# Side-chain replacements in a minibinder against a Mop domain-containing protein

The target is a bacterial Mop domain-containing protein.

Target sequence: MLAAVVAERDEKWHLARVEFPGGSLWVRDGGHVPGQLVRVRILARDVSIALAPVNGTSIQNCLPATVEEMAADRHPALSLLRLKAGPSPLLARLTQRSAAGLALVPGKAVRVQIKAVALIG

Starting binder: SNYTEKEIKEIEKDFKKVLEEYRKTGDSAPIFRILVRLMKQAGGDEKLNELLDEFLDEGNDIVLSQ

The two are predicted to dock like this:
Amino acid sequence: MLAAVVAERDEKWHLARVEFPGGSLWVRDGGHVPGQLVRVRILARDVSIALAPVNGTSIQNCLPATVEEMAADRHPALSLLRLKAGPSPLLARLTQRSAAGLALVPGKAVRVQIKAVALIG
Amino acid sequence: SNYTEKEIKEIEKDFKKVLEEYRKTGDSAPIFRILVRLMKQAGGDEKLNELLDEFLDEGNDIVLSQ
């Protein structure tokens, strides 16, 4: 569970923006008020990677990050990555094909992408 | 399963020790490395893969919690 603070609510769309060391995330509105501490679950399979911000996407969350480590996953098609968004570490599970196609290596600057619907409060 | 109940308990104990060290140091690299080691060790073992699914589902909760 990611510890974060509610920064604002979008009442029209029923989303809340929460802040943590490393950036902010739009999540489904849990009925919390601005200033309230909340916990957000981010699954490794729901963290996607792009090399730059992407226009024309349904993905609501895009954070700058650096690739710290990479390893083969237990499934031969997958890789496990450790990323850092500011001081906050993140795990991501990707296909080996996409990791290769993006030329991901330790030290590379990337953007992590997370759909607001994938986040569990 | 190639692992006994006792061996599974020892793996869980080792993982909990790594989590305690993470909470003290703030260094997430040992958590990543134990997950990688367990994934290689599990192969097709059903019991160990079930345990890994639990650790992977909690993975970002673990590394983002201090």
């Amino acid at each position: 569970m990611l510890a974060a603070v509610v920064a604002e609510r979008d009442e029209k769309w029923h989303l809340a923006r929460v802040e943590f060391p490393g950036g902010s995330l739009w999540v489904r509105d849990g009925g919390h008020v601005p200033g309230q501490l909340v916990r957000v679950r981010i699954l490794a399979r729901d963290v996607s990677i792009a090399l730059a911000p992407v226009n024309g996407t349904s993905i609501q969350n895009c954070l700058p990050a650096t690739v710290e480590e990479m390893a083969a996953d237990r499934h031969p098609a997958l890789s496990l990555l450790r990323l850092k968004a500011g001081p906050s570490p993140l795990l991501a599970r990707l296909t080996q094909r996409s990791a290769a196609g993006l030329a991901l290596v330790p030290g590379k600057a990337v953007r992590v992408q997370i759909k607001a619907v994938a986040l569990i409060g | 399963s190639n692992y006994t109940e006792k061996e599974i308990k020892e793996i869980e104990k080792d993982f909990k020790k790594v989590l305690e060290e993470y909470r003290k140091t703030g260094d997430s690299a040992p958590i990543f490395r134990i997950l990688v080691r367990l994934m290689k060790q599990a192969g097709g073992d059903e019991k160990l893969n079930e345990l890994l699914d639990e650790f992977l589902d909690e993975g970002n909760d673990i590394v983002l919690s201090q």

Every structure and change in binding described here is a computational prediction, not an experimental observation.

## K40R/V63L

Binder K40, on helix 2, has no steady target contact, while V63, on helix 3, rests against target P89. If K40R/V63L is made, the binder is predicted to bind far better, and this mutant becomes the parent sequence.

L63 reaches target L91 as well as P89, whereas R40 only grazes target D73. The longer leucine probably covers the hydrophobic strand more fully, though neither replacement is tested alone.

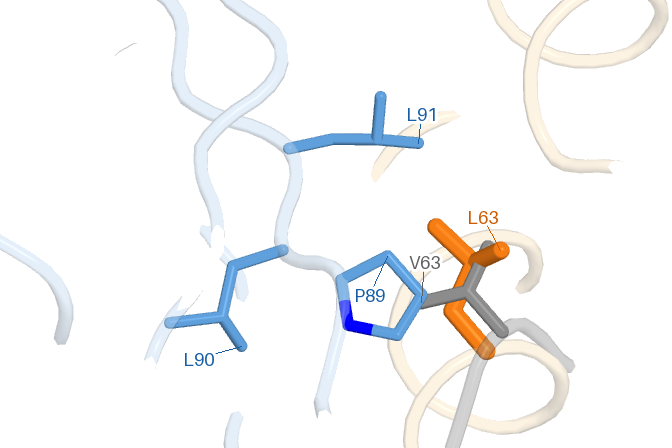
V63L beside target P89, L90 and L91, with the old side chain gray, the new one orange and target residues blue. Throughout, dashed lines are the polar contacts of just the one model drawn; some don't hold up in repeat predictions, and the text doesn't count them.

## F32I/L63M

Binder F32, on helix 2, lies across target strand residues E69–A71 and L80–R82, and L63 touches target P89 and L91. The predicted outcome of F32I/L63M is a greatly destabilized complex, so the parent sequence stays.

No reliable pose emerges. A short, branched isoleucine may fail to span both strands as the ring does, but methionine could contribute too.

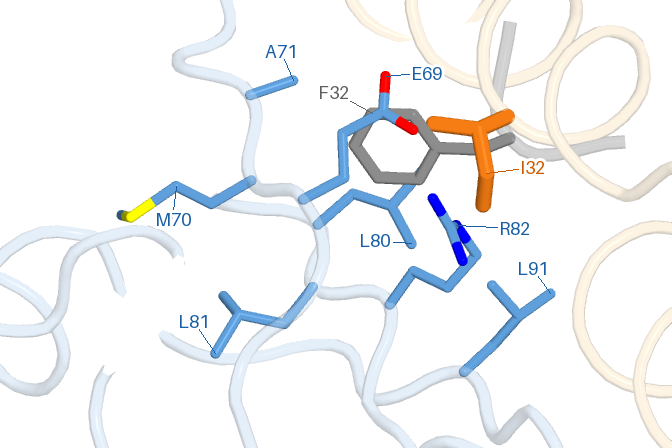
F32I against target E69–A71 and L80–R82.

## S28T/I62L/L64I

Binder S28 hydrogen-bonds to target R82 and touches target P89. On helix 3, I62 grazes target M1, and L64 nestles against target L2, I42 and L90. In a word, the prediction for S28T/I62L/L64I is worse, and by a wide margin.

The model cannot place this mutant with confidence. Threonine and isoleucine both branch next to the backbone, which might crowd sites 28 and 64.

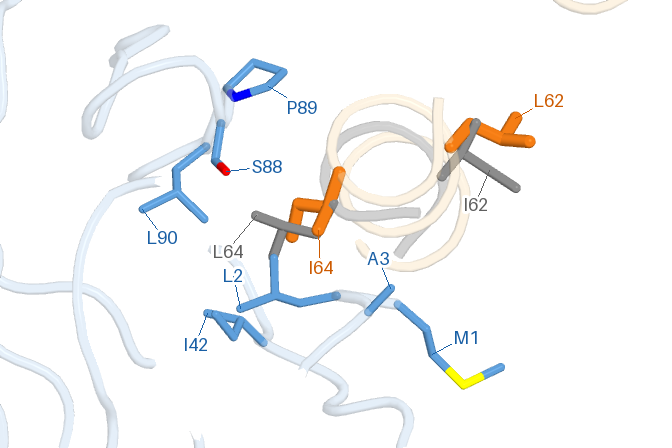
L64I and I62L near target M1, L2, I42 and L90.

## G43K/D57W

Binder G43 sits in a loop without steady target contact. D57, on helix 3, touches target L43, hydrogen-bonds to the target A44 backbone and forms a salt bridge with target R45. Bearing G43K/D57W, the binder binds with about the same predicted strength, and the parent sequence is kept.

K43 stays unengaged, while W57 lies against target L43 and R45. This packing may offset the lost polar bonds.

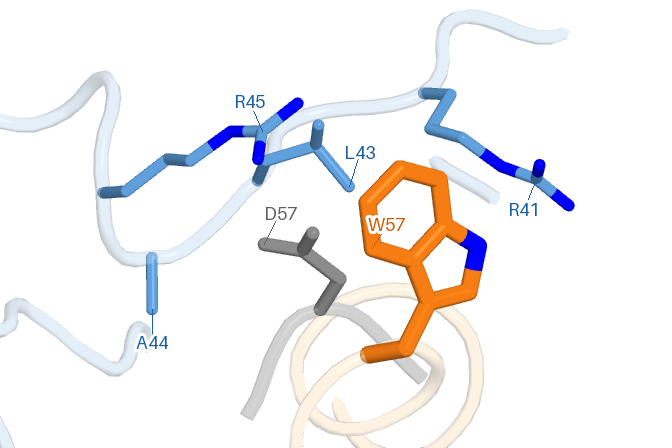
D57W beside target L43, A44 and R45.

## F32M/L56F/D57W

Binder F32 spans the two target strands, L56 on helix 3 touches target A44, L91 and R93, and D57 pairs with target R45. In this model, F32M/L56F/D57W appears to leave the binder far worse at binding.

There is no trustworthy pose to inspect. Since W57 is tolerated in the previous mutant, suspicion falls on losing the ring at 32 or adding one at 56.

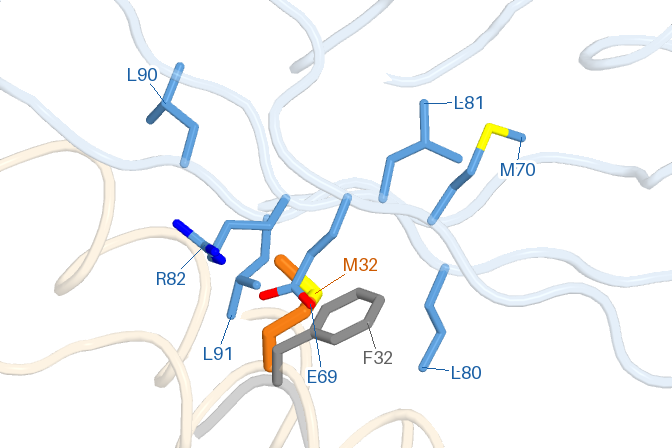
F32M, laid onto the parent sequence's pose, near target E69, M70 and L80–R82.

## D61V/S65M

Binder D61, on helix 3, forms a salt bridge with target R41 and a backbone hydrogen bond with target M1, which binder S65 also brushes. The D61V/S65M mutant's predicted binding falls far below that of the parent sequence.

The pose shifts, leaving V61 without steady contact and M65 against target A3. Losing the charge pair plausibly frees this end of the helix.

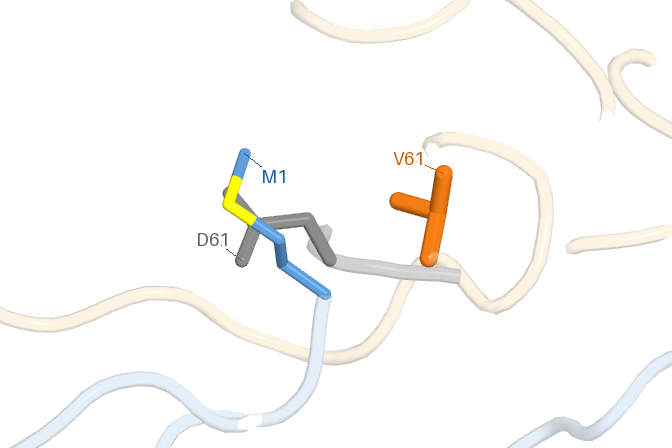
D61V near target M1, with the old binder laid onto the new pose.

## F32W/L63M

Binder F32 covers target E69–A71 and L80–R82, while L63 meets target P89 and L91. If F32W/L63M is made, the binder is expected to bind worse.

Both new residues keep those contacts, and W32 adds target L91 and a hydrogen bond to target E69. However, binder S28 loses its hydrogen bond to target R82. The larger ring may disturb its surroundings, although M63 could share the cost.

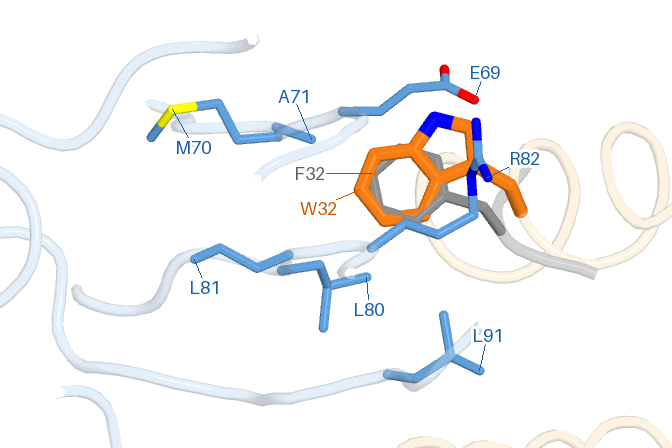
F32W among target E69–A71, L80–R82 and L91.

## L56K/L63I

Binder L56 touches target A44, L91 and R93, and L63 touches target P89 and L91. The computed outcome of L56K/L63I is a much less stable complex.

No dependable pose is found. Lysine would put a positive charge beside target R93 and a nonpolar surface, a likely penalty, and isoleucine may fit poorly at 63.

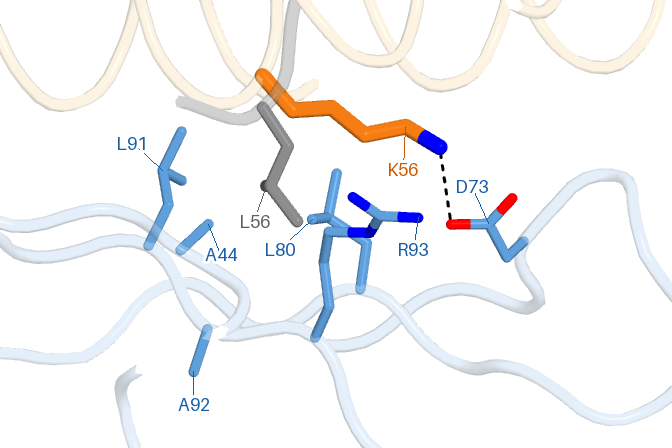
L56K near target A44, L91 and R93.

## L35M/L56F/N60G

Binder L35, L56 and N60 all touch target L91, and N60 also hydrogen-bonds to its backbone. Summed up briefly, the prediction for L35M/L56F/N60G is far worse.

The binder moves: M35 and F56 have no steady contact, and G60 only skims target A44 and L91. Glycine removes a bonding side chain and tends to weaken helices, while phenylalanine may be too bulky at 56.

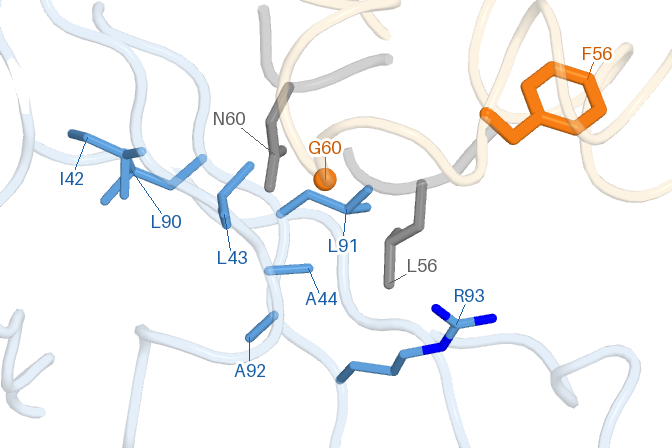
L56F and N60G near target A44, L91 and R93.

## M39L/L56A

Binder M39, on helix 2, leans on target L78 and L80, and L56 on target A44, L91 and R93. Bearing M39L/L56A, the binder is predicted to bind less strongly.

L39 meets target A72, D73 and L78 but gives up target L80, and A56 hardly reaches target A44 and L91. Both shorter side chains probably leave hydrophobic surface uncovered.

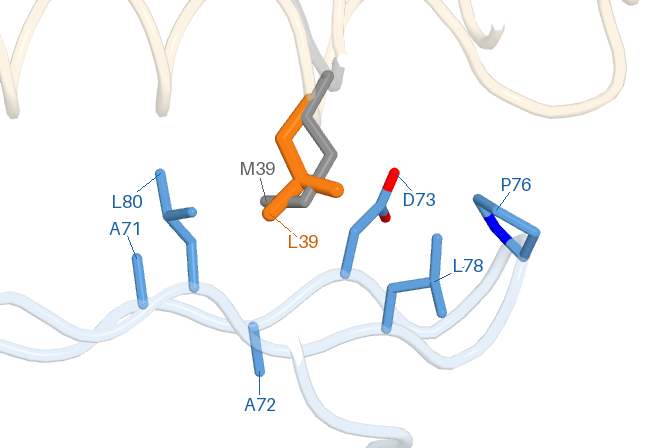
M39L among target A72, D73, L78 and L80.

## K17A/L56I

Binder K17, on helix 1, has no steady target contact, while L56 meets target A44, L91 and R93. In this model, K17A/L56I appears to leave the binder better at binding, and it becomes the parent sequence.

A17 stays off the interface, I56 rests on target R93, and binder L35 gains target L80. The helices may settle more favorably, but the contacts do not clearly explain the gain.

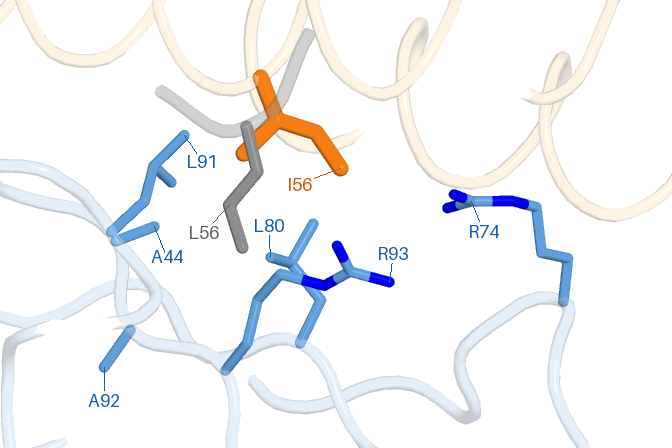
L56I near target L80, L91 and R93.

## M39A/D61V

Binder M39 now touches target D73, R74 and L80, and D61 bonds to target M1 and R41. In predicted binding, M39A/D61V greatly underperforms the parent sequence.

In an altered pose, A39 scarcely reaches target L80, and V61 touches target R41 and I120 without a salt bridge. The mutant seems to weaken a packing site and a polar anchor at once.

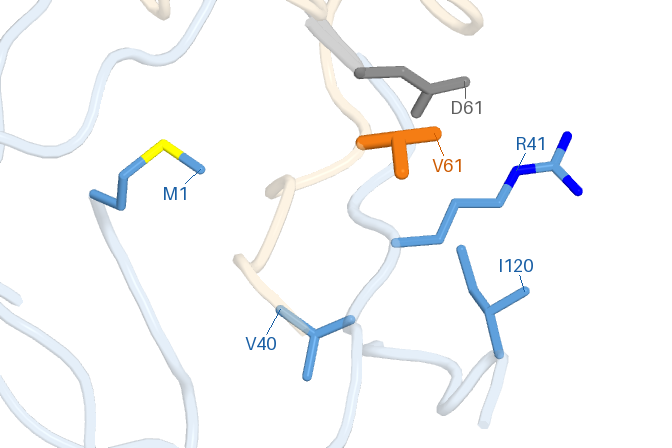
D61V near target M1, R41 and I120.

## D61V/L63F

Binder D61 holds target M1 and R41, and L63 lies along target P89–L91. If D61V/L63F is made, the binder is predicted to bind worse.

The pose moves again. V61 merely touches target R41, F63 covers target P89 and L90, and binder Y22 gains target P89. The missing aspartate is the likelier cause, since every D61V mutant so far shifts and fares poorly.

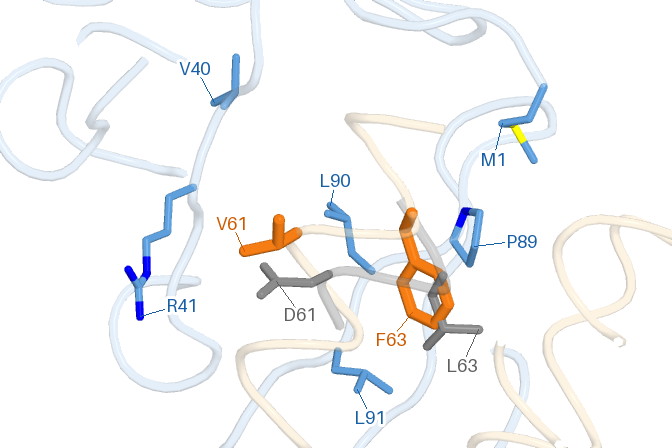
L63F and D61V near target M1, R41 and P89–L91.

## F32W/L64Y

Binder F32 bridges target E69–A71 and L80–R82, and L64 sits against target L2, I42 and L90. The modelled outcome of F32W/L64Y is a severely destabilized complex.

The binder's placement is uncertain. W32 still allows a pose when paired with M63, so a large, polar-tipped tyrosine may be a poor match for the hydrophobic site at 64.

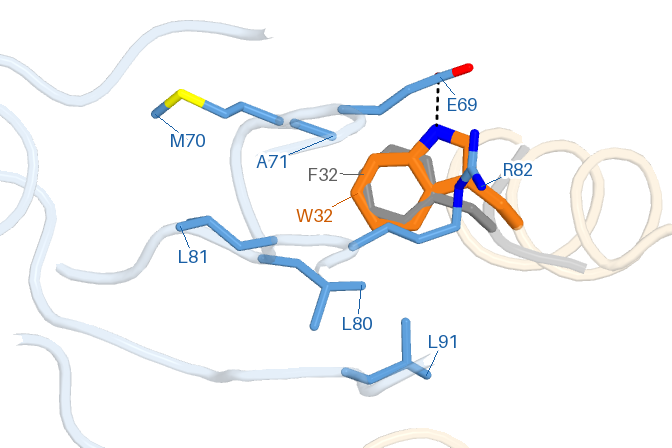
F32W against target E69–A71 and L80–R82.

## N49A/G59A/L63F

On binder helix 3, N49 hydrogen-bonds to target R74, G59 grazes target L91, and L63 lines target P89–L91. In a word, the prediction for N49A/G59A/L63F is better, making it the parent sequence.

A49 still touches target R74, A59 still only grazes target L91, and F63 covers target P89 and L91. Binder Y22 and I56 gain target P89 and L91, respectively. The alanines may steady the helix while the ring improves packing, but their contributions cannot be separated.

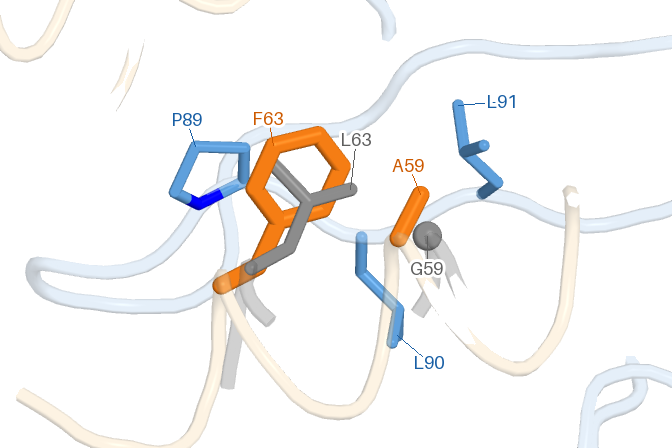
L63F and G59A beside target P89–L91.

## T4S/E10Q/F55L

Binder T4 in a loop, E10 on helix 1 and F55 on helix 3 all lack steady target contacts. Bearing T4S/E10Q/F55L, the binder has essentially unchanged predicted affinity, so the parent sequence stays.

The new residues are also off the interface, which probably explains the indifference.

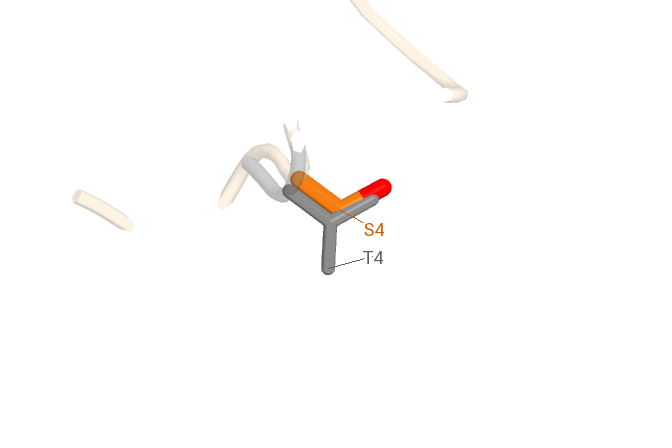
T4S, with no target residue close enough to draw.

## V36A/D61V

Binder V36, on helix 2, touches target A71, and D61 bonds to target M1 and R41. In this model, V36A/D61V appears to leave the binder much worse at binding.

A36 makes only glancing contact with target A71 and L80, while V61 meets target R41 and I120 in a displaced pose. The lost salt bridge is again suspect, perhaps compounded by thinner packing at 36.

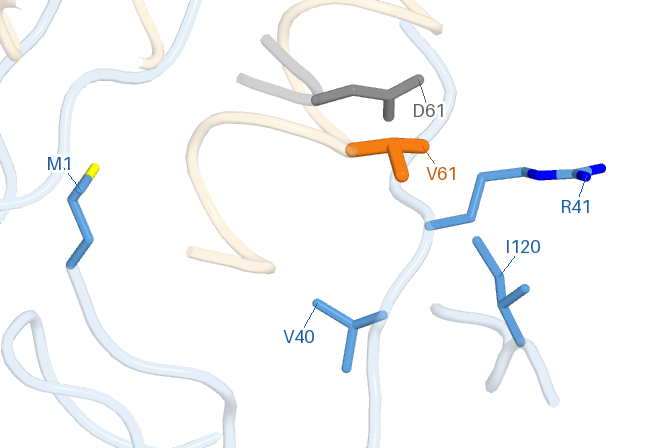
D61V beside target M1, R41 and I120.

## F63Y/S65I

Binder F63 covers target P89 and L91, and S65 shares a backbone hydrogen bond with target M1. The F63Y/S65I mutant's computed binding trails far behind that of the parent sequence.

Y63 instead touches target M1 and R39, with backbone hydrogen bonds to target L2 and A3, while I65 only brushes target M1. The added hydroxyl may be unwelcome on the hydrophobic strand, though I65 could also drive the rearrangement.

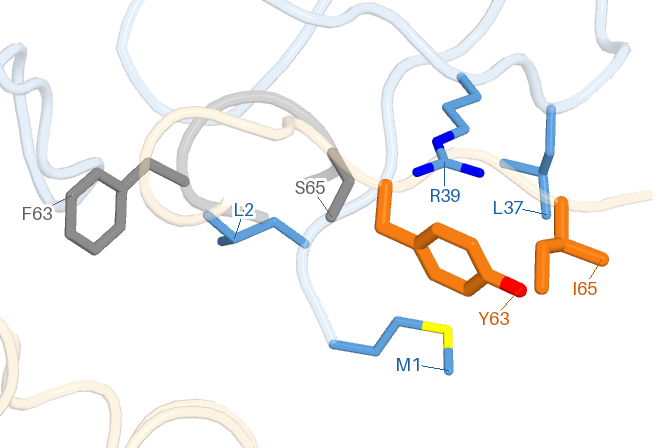
F63Y and S65I near target M1, L2 and R39, with the old binder laid onto the new pose.

## A49N/A59G/F63V

Binder A49 touches target R74, A59 grazes target L91, and F63 covers target P89 and L91. If A49N/A59G/F63V restores the starting residues here, the binder is predicted to bind far worse.

N49 regains its hydrogen bond to target R74 and V63 keeps the ring's partners, but binder I56 loses target L80 and L91. Recovered polar bonds apparently cannot make up for less hydrophobic bulk and a more flexible helix.

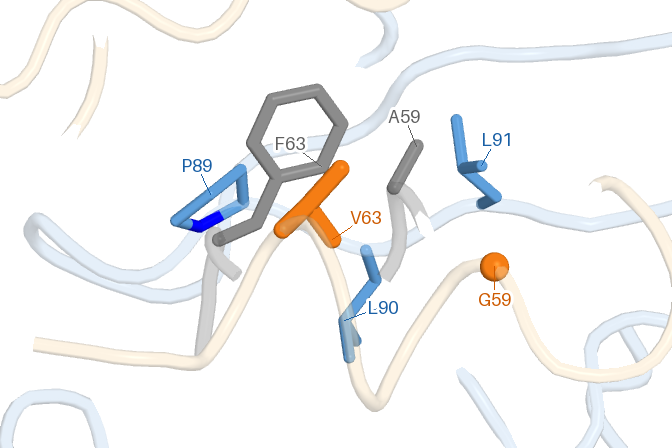
F63V and A59G beside target P89–L91.

## What this target wants from a binder

The best design carries K17A/K40R/N49A/L56I/G59A/V63F. It has a confidently modelled interface and is predicted to bind far better than the starting binder.

Final binder: SNYTEKEIKEIEKDFKAVLEEYRKTGDSAPIFRILVRLMRQAGGDEKLAELLDEFIDEANDIFLSQ

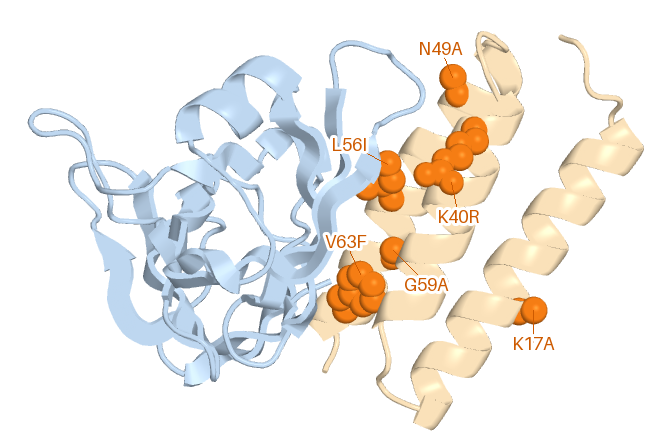
The final complex, with the target pale blue, the binder pale orange and side chains that differ from the start as orange spheres.

The predictions favor close hydrophobic coverage of the target's strands by binder helices 2 and 3, although each preference is inferred from combined replacements. On helix 2, they favor phenylalanine at 32 across target E69–A71 and L80–R82, supported by V36 and a long M39. On helix 3, they favor a medium aliphatic residue such as isoleucine at 56, leucine or phenylalanine at 63 over target P89 and L91, and leucine at 64 against target L2 and I42. Helix-friendly alanines suit 49 and 59.

The favored polar anchors are binder S28 to target R82, binder N60 to the target L91 backbone, and especially binder D61 to target R41. Binder D53 also pairs with target R93 but is never varied, while position 57 appears tolerant.

The predictions argue against resizing the side chain at 32, shortening 36 or 39, putting lysine, alanine or phenylalanine at 56, placing tyrosine at 63 or 64, and trading the aspartate at 61 for valine.